Designing a minibinder against a Chryseobacterium DUF3471 protein

A tyrosine on a strand of the target, a DUF3471 domain-containing protein from Chryseobacterium, lay against the first helix of an 82-residue minibinder. All structures and effects on binding described here were computed, not measured.

Target sequence: MKNKLKPFTLLFLLASFFNLQSCDQMIDEIHKNKEEQNYVSPYRGKYTGTYTGDSTGELIINVSEKGSIEITRTSLNFSESYYTGFINASLNTTNKAPSGFMLIGNLNSKMGTWEMGSSKGNWTVKKN

Starting binder: SIRNELAQIITLTFAVRNAVHEAKKRGPLTKEDLRIFRKAVRIIKRMIREARKRIAPDDEQAKYMAFLAAVRAKELQDFIES

Predicted starting complex, target first:
């Protein structure tokens, strides 16, 4: 159910929130967009490491200039990725990989736990 | 609360980004995909603007969350167009 969002399902969700945009809101949007263009995340970069426990593999965490987080895990002939980000200091735990794989922790300590259904373990990375 | 609402908006940006990521695996985004994802970004931006109107002047954490939501929405827009 939450492994994929079909385009129609996305449209249905978004239709509930549609509102007409005013001129004043457009001008405010332009000014805020300039500030946003200048933002650079302090976590930006590439992190590599491993996860261990009920399953074992390699991790690549890419943090974009704007702070979006792509988490990729790989093991023998398998790889998958998902996007998440920070809410405060911790990784958001609402988003998961298609398999259900999810990291719990933060990129200050560069370690934490992972879950995938009933499977669990630990992870650690270093910033390259 | 307004902070919870902002957290939900930020989470929505990641959900849409994952949907775009999955769609791109199947090839370039179709016209229909682009229409839907562009509309998603517009709605997210509107949700941020409406939430900002309700942030208390001294709630610096909520202000920061709204700023991050806007940064994520812009980055998502760029990802859709790439």
């Amino acid at each position: 159910m939450k492994n994929k969002l079909k385009p129609f399902t996305l449209l249905f969700l978004l239709a509930s929130f549609f509102n007409l945009q005013s001129c004043d809101q457009m001008i405010d949007e332009i000014h805020k967009n300039k500030e946003e263009q200048n933002y650079v995340s302090p976590y930006r970069g590439k992190y590599t490491g491993t996860y261990t426990g009920d399953s074992t593999g390699e991790l690549i965490i890419n943090v974009s200039e704007k702070g979006s987080i792509e988490i990729t895990r790989t093991s023998l002939n398998f790889s998958e990725s998902y996007y998440t980000g920070f809410i405060n200091a911790s990784l958001n735990t609402t988003n998961k990989a298609p398999s259900g794989f999810m990291l719990i922790g933060n990129l200050n300590s560069k370690m934490g736990t992972w879950e995938m259904g009933s499977s669990k373990g630990n992870w650690t990375v270093k910033k390259n | 609360s307004i902070r919870n609402e902002l957290a939900q908006i930020i989470t929505l940006t990641f959900a849409v980004r994952n949907a775009v990521h999955e769609a791109k695996k199947r090839g370039p985004l179709t016209k229909e995909d682009l229409r839907i994802f562009r509309k998603a970004v517009r709605i997210i931006k509107r949700m941020i603007r409406e939430a900002r109107k309700r942030i208390a002047p001294d709630d610096e954490q909520a202000k920061y969350m709204a700023f991050l939501a806007a940064v994520r929405a812009k980055e998502l827009q760029d990802f859709i167009e790439s």

That tyrosine, Y83, met binder residues R17, N18 and H21, while binder F14 rested on target T84 and G85. The binder's third helix covered target E36, Y39 and K66. Each variant was made from, and compared with, the best design so far, called the parent sequence.

A15L, in helix 1, was predicted to bind worse. The alanine had only grazed target N95, and with leucine the binder could not be placed reliably. A larger nonpolar group may be a poor neighbour for that amide.

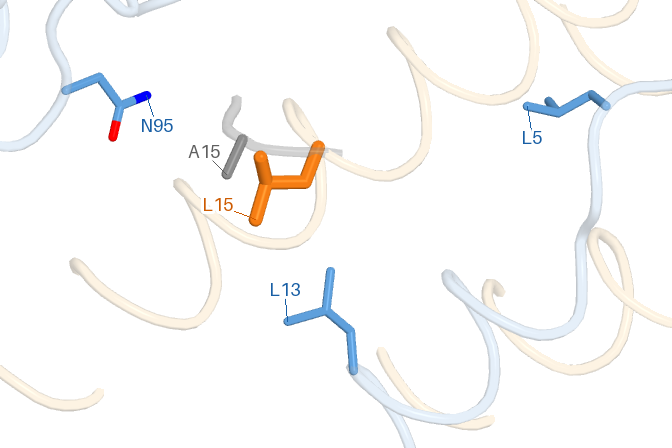
A15L near target L5, L13 and N95, with the old side chain gray, the new one orange and target residues blue. Throughout, dashed lines are the polar contacts of just the one model drawn; only those that persist from model to model count as bonds in the text.

With A15D and R17M together, predicted affinity increased greatly, and this variant became the parent sequence. The aspartate hydrogen-bonded to target N95, and methionine took over arginine's packing against target Y83. As the binder shifted, its F79 also reached Y83, and its T11 moved a hydrogen bond from target N92 to T94. A carboxylate suits an amide donor and methionine suits an aromatic ring, but neither swap was tested alone.

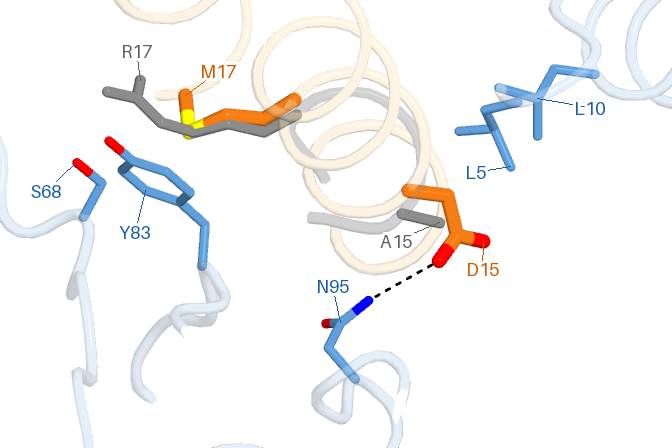
A15D and R17M with target S68, Y83 and N95.

L12N left predicted binding about the same and was not kept. The helix 1 leucine had leaned on target L14, whereas asparagine found no lasting partner. Binder I43 also left L14, which suggests that this patch contributed little.

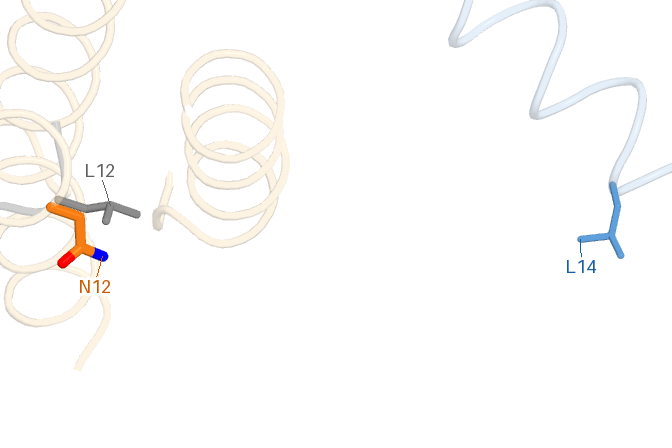
L12N beside target L14.

The modelled interaction got weaker with R49M and V71A. In helix 2, methionine settled against target I30, where arginine had only brushed target M26. In helix 3, alanine kept valine's contact with target K66 but fell short of E36 and Y39, a loss that may have outweighed the new packing.

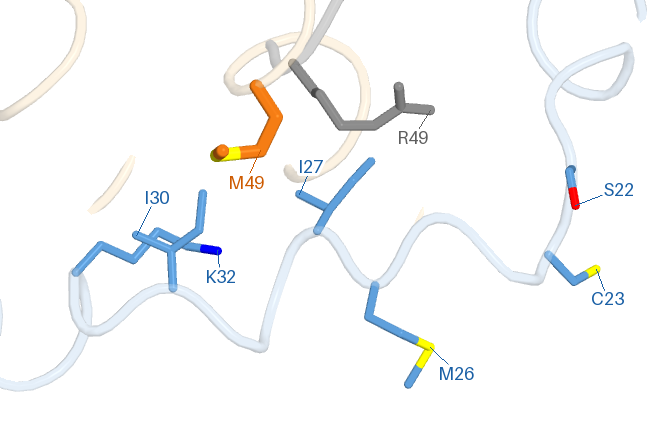
R49M near target M26, I27, I30 and K32.

E75F was expected to hurt considerably. The helix 3 glutamate had hydrogen-bonded to target S64 and S68 and lain against K66. Phenylalanine touched the same residues, but it cannot make those bonds or complement lysine's charge, which probably mattered. Binder R72 also lost its hydrogen bond to the target K66 backbone.

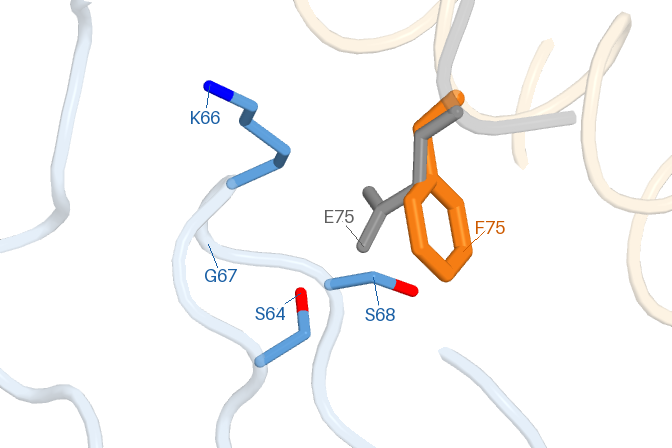
E75F with target S64, K66, G67 and S68.

The variant carrying I10Q and Q61E was predicted to bind better, and both swaps were carried forward. Their own contacts did not explain this: binder position 10 had no stable partner before or after, and position 61 still only skimmed target N88. The binder did shift, and its T11 regained a hydrogen bond to target N92.

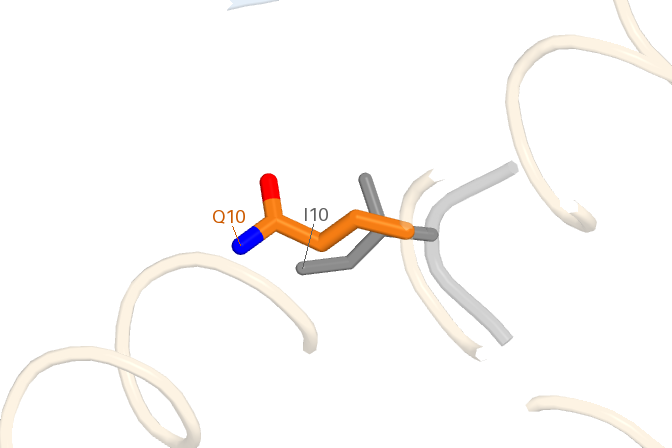
I10Q, with no target residue close enough to draw.

Predicted affinity decreased sharply with H21F and F67Y. The helix 1 histidine had rested on target Y83, and the helix 3 phenylalanine on target E35, E36 and Y39. No dependable arrangement emerged for the variant, so it was unclear whether losing histidine's polar ring or adding a hydroxyl was responsible.

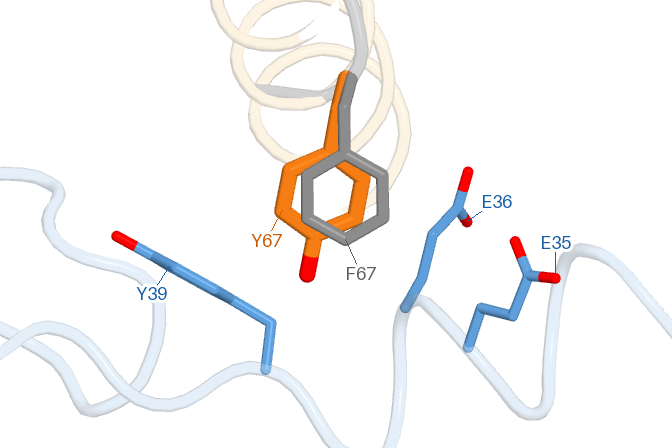
F67Y laid onto the parent's pose, near target E35, E36 and Y39.

Combining T11L with N18F made the modelled interaction much weaker. Threonine had hydrogen-bonded to target N92 and T94, and asparagine to the backbone of target Y83. Neither new side chain can form such bonds, a plausible reason why the variant had no convincing position on the target.

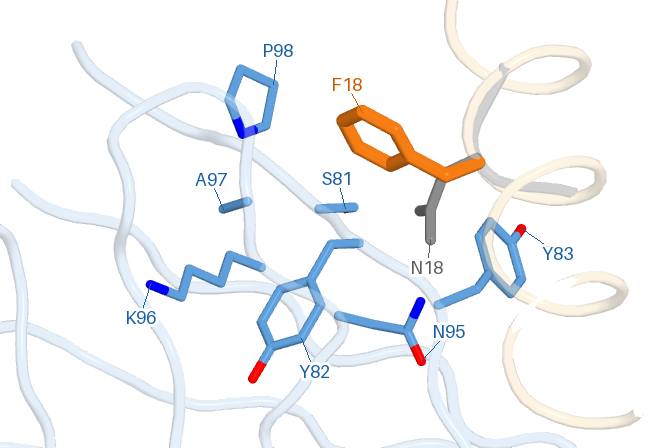
N18F laid onto the parent's pose, near target Y82, Y83, N95 and P98.

F79L, in helix 3, was predicted to bind far worse. Phenylalanine had reached target Y83, while leucine made no consistent contact and the binder moved. The ring's length and flat face appeared to matter here.

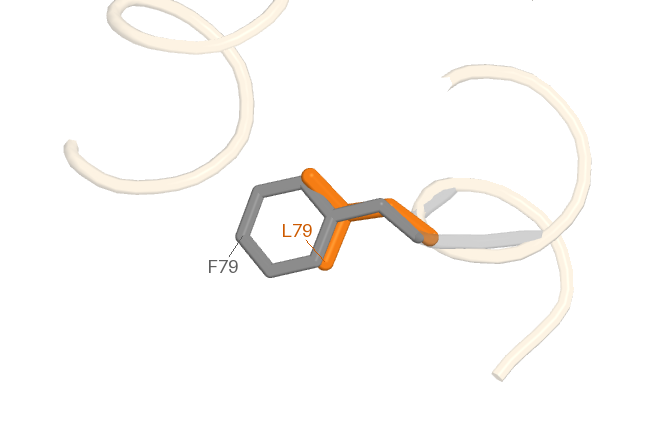
F79L with the parent laid onto the new pose and no target residue near enough to show.

Y64F was expected to help greatly, and it entered the parent sequence. The helix 3 tyrosine had scarcely met target Y39, whereas phenylalanine packed against it. Removing the hydroxyl may have let the ring settle in without burying a polar group. Elsewhere, binder E22 gained contact with target P98, and binder V71 came away from Y39.

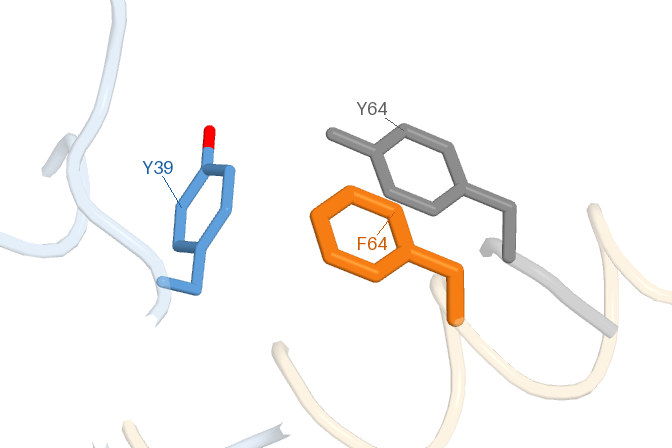
Y64F beside target Y39.

A7L with F14A brought a large decrease in predicted affinity. Binder position 7 stayed peripheral, with leucine just brushing target I87 and N92. Binder F14 had spanned target S68, Y83, T84 and G85, but alanine reached only T84. The missing ring seemed the likelier cause, although the swaps were not separated.

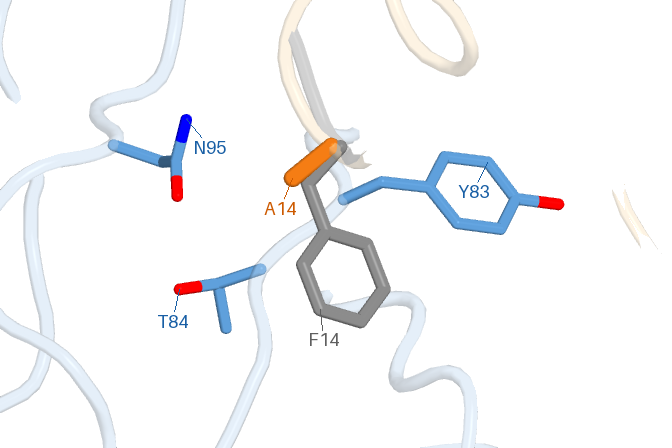
F14A near target Y83, T84 and N95, with the parent laid onto the new pose.

On its own, N18Q was predicted to bind much worse. Asparagine had lain against target Y82 and Y83 and hydrogen-bonded to the Y83 backbone. Glutamine kept Y82 but bonded to the backbone of target S81 instead, and the binder shifted. Both side chains end in an amide, so the extra methylene probably put that group out of register.

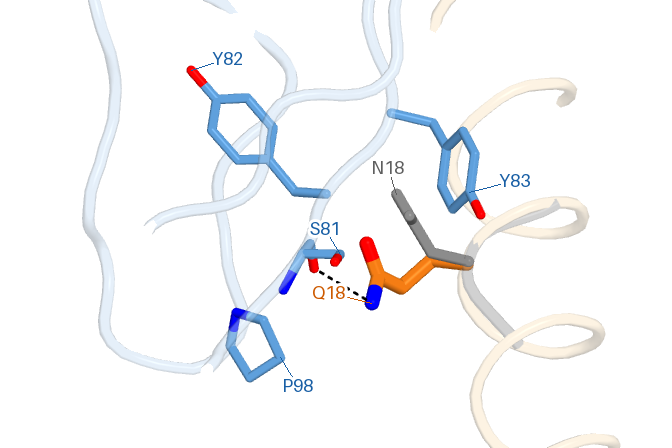
N18Q near target S81, Y82, Y83 and P98, with the parent laid onto the new pose.

F64W and E75L together weakened the modelled interaction markedly. Tryptophan still sat against target Y39. Leucine pressed on target K66 and S68, where glutamate in this parent had made only light contact with S64, K66 and S68. The bulkier ring, the loss of the acid beside lysine, or both could have been responsible.

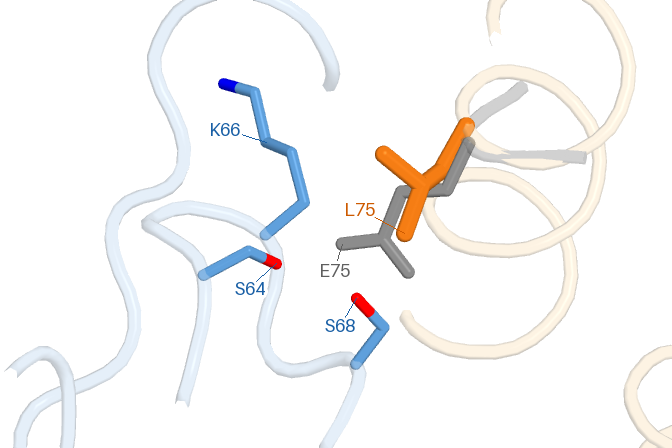
E75L near target S64, K66 and S68, with the parent laid onto the new pose.

The pairing of F14Y and E75T was expected to hurt badly. Tyrosine retained phenylalanine's packing and added a hydrogen bond to target S68, while threonine only grazed target K66 and S68 and no longer reached S64. The new bond may not have repaid the cost of stripping water from the hydroxyl, or the glutamate may have been missed.

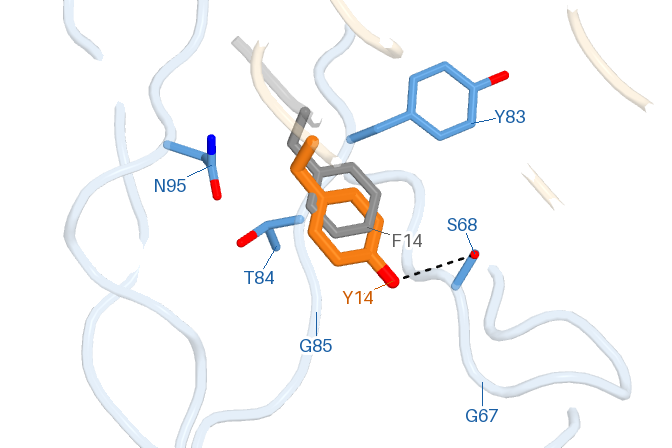
F14Y with target S68, Y83, T84 and G85.

With F14L alone, predicted affinity fell steeply. Leucine kept target T84 and G85 but exchanged S68 and Y83 for N92 and N95, and binder T11 lost its hydrogen bonds to the latter pair. Hydrophobicity was apparently not enough without the ring's broad, flat shape.

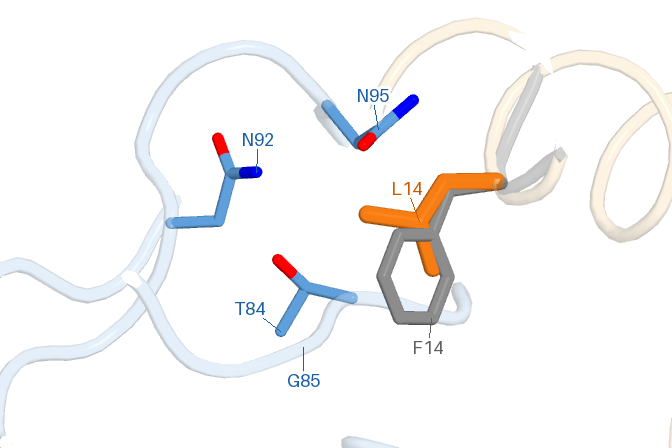
F14L near target T84, G85, N92 and N95, with the parent laid onto the new pose.

F14E plus F67L was predicted to bind far worse. Of the residues under the F14 ring, glutamate touched only target T84. Leucine at binder position 67 met target E35 and E36 but lost Y39, and binder D15 lost its hydrogen bond to target N95. Each swap took a ring away from a target tyrosine, so either could have contributed.

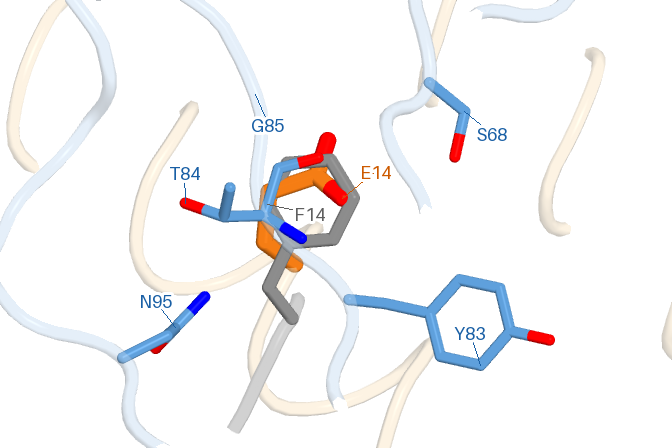
F14E with target S68, Y83, T84, G85 and N95.

The modelled interaction became much weaker with M17E and R52H. Methionine had lain against target Y83, and the helix 2 arginine had lightly touched target E36. The variant's placement was too uncertain to interpret, though an acid beside the tyrosine ring and less positive charge near E36 were both possible costs.

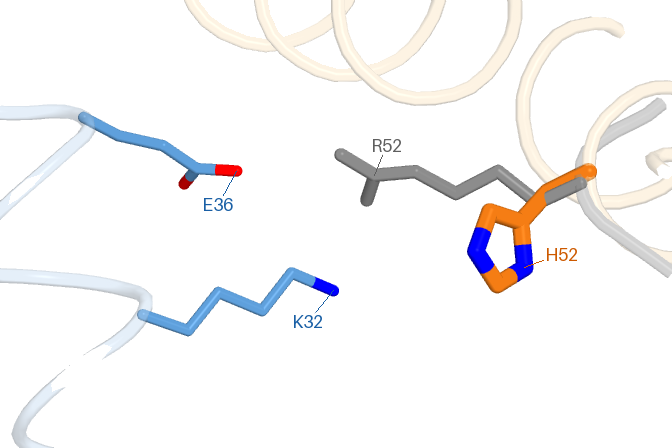
R52H laid onto the parent's pose, near target K32 and E36.

The best design overall was the Y64F variant, which also carried I10Q, A15D, R17M and Q61E. It was predicted to bind far better than the starting binder, with a confidently modelled interface.

Final binder: SIRNELAQIQTLTFDVMNAVHEAKKRGPLTKEDLRIFRKAVRIIKRMIREARKRIAPDDEEAKFMAFLAAVRAKELQDFIES

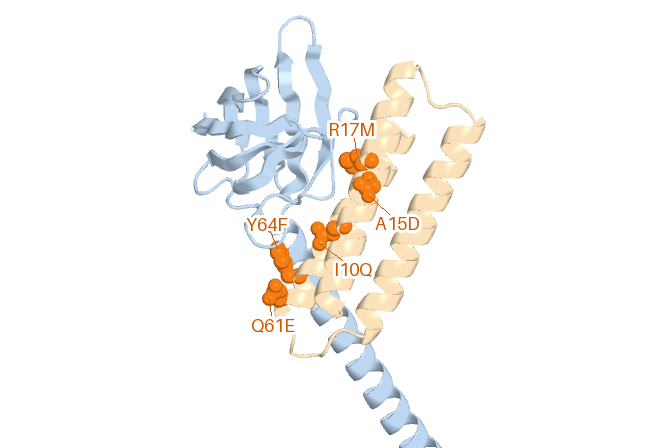
The final complex, with the target pale blue, the binder pale orange and side chains that differ from the start as orange spheres.

The predictions favored a binder that covers target Y83 with helix 1 and target Y39 with helix 3. On helix 1, single swaps supported phenylalanine at 14, spanning target S68 and Y83 to G85, and asparagine at 18, sized to reach the Y83 backbone. Paired swaps gave less direct support to threonine at 11 and aspartate at 15, hydrogen-bonding to target N92 and N95, and to methionine at 17 and histidine at 21 against Y83.

On helix 3, the predictions favored phenylalanine at 64, joining binder F67 and L68 around target Y39, while binder V71 and R72 held target K66. They also favored keeping binder E75 and F79, although neither was a firm contact in the final model. The changes to avoid were shrinking the phenylalanines at 14 and 79, lengthening the amide at 18, and placing bulky nonpolar side chains opposite the target's serines and asparagines.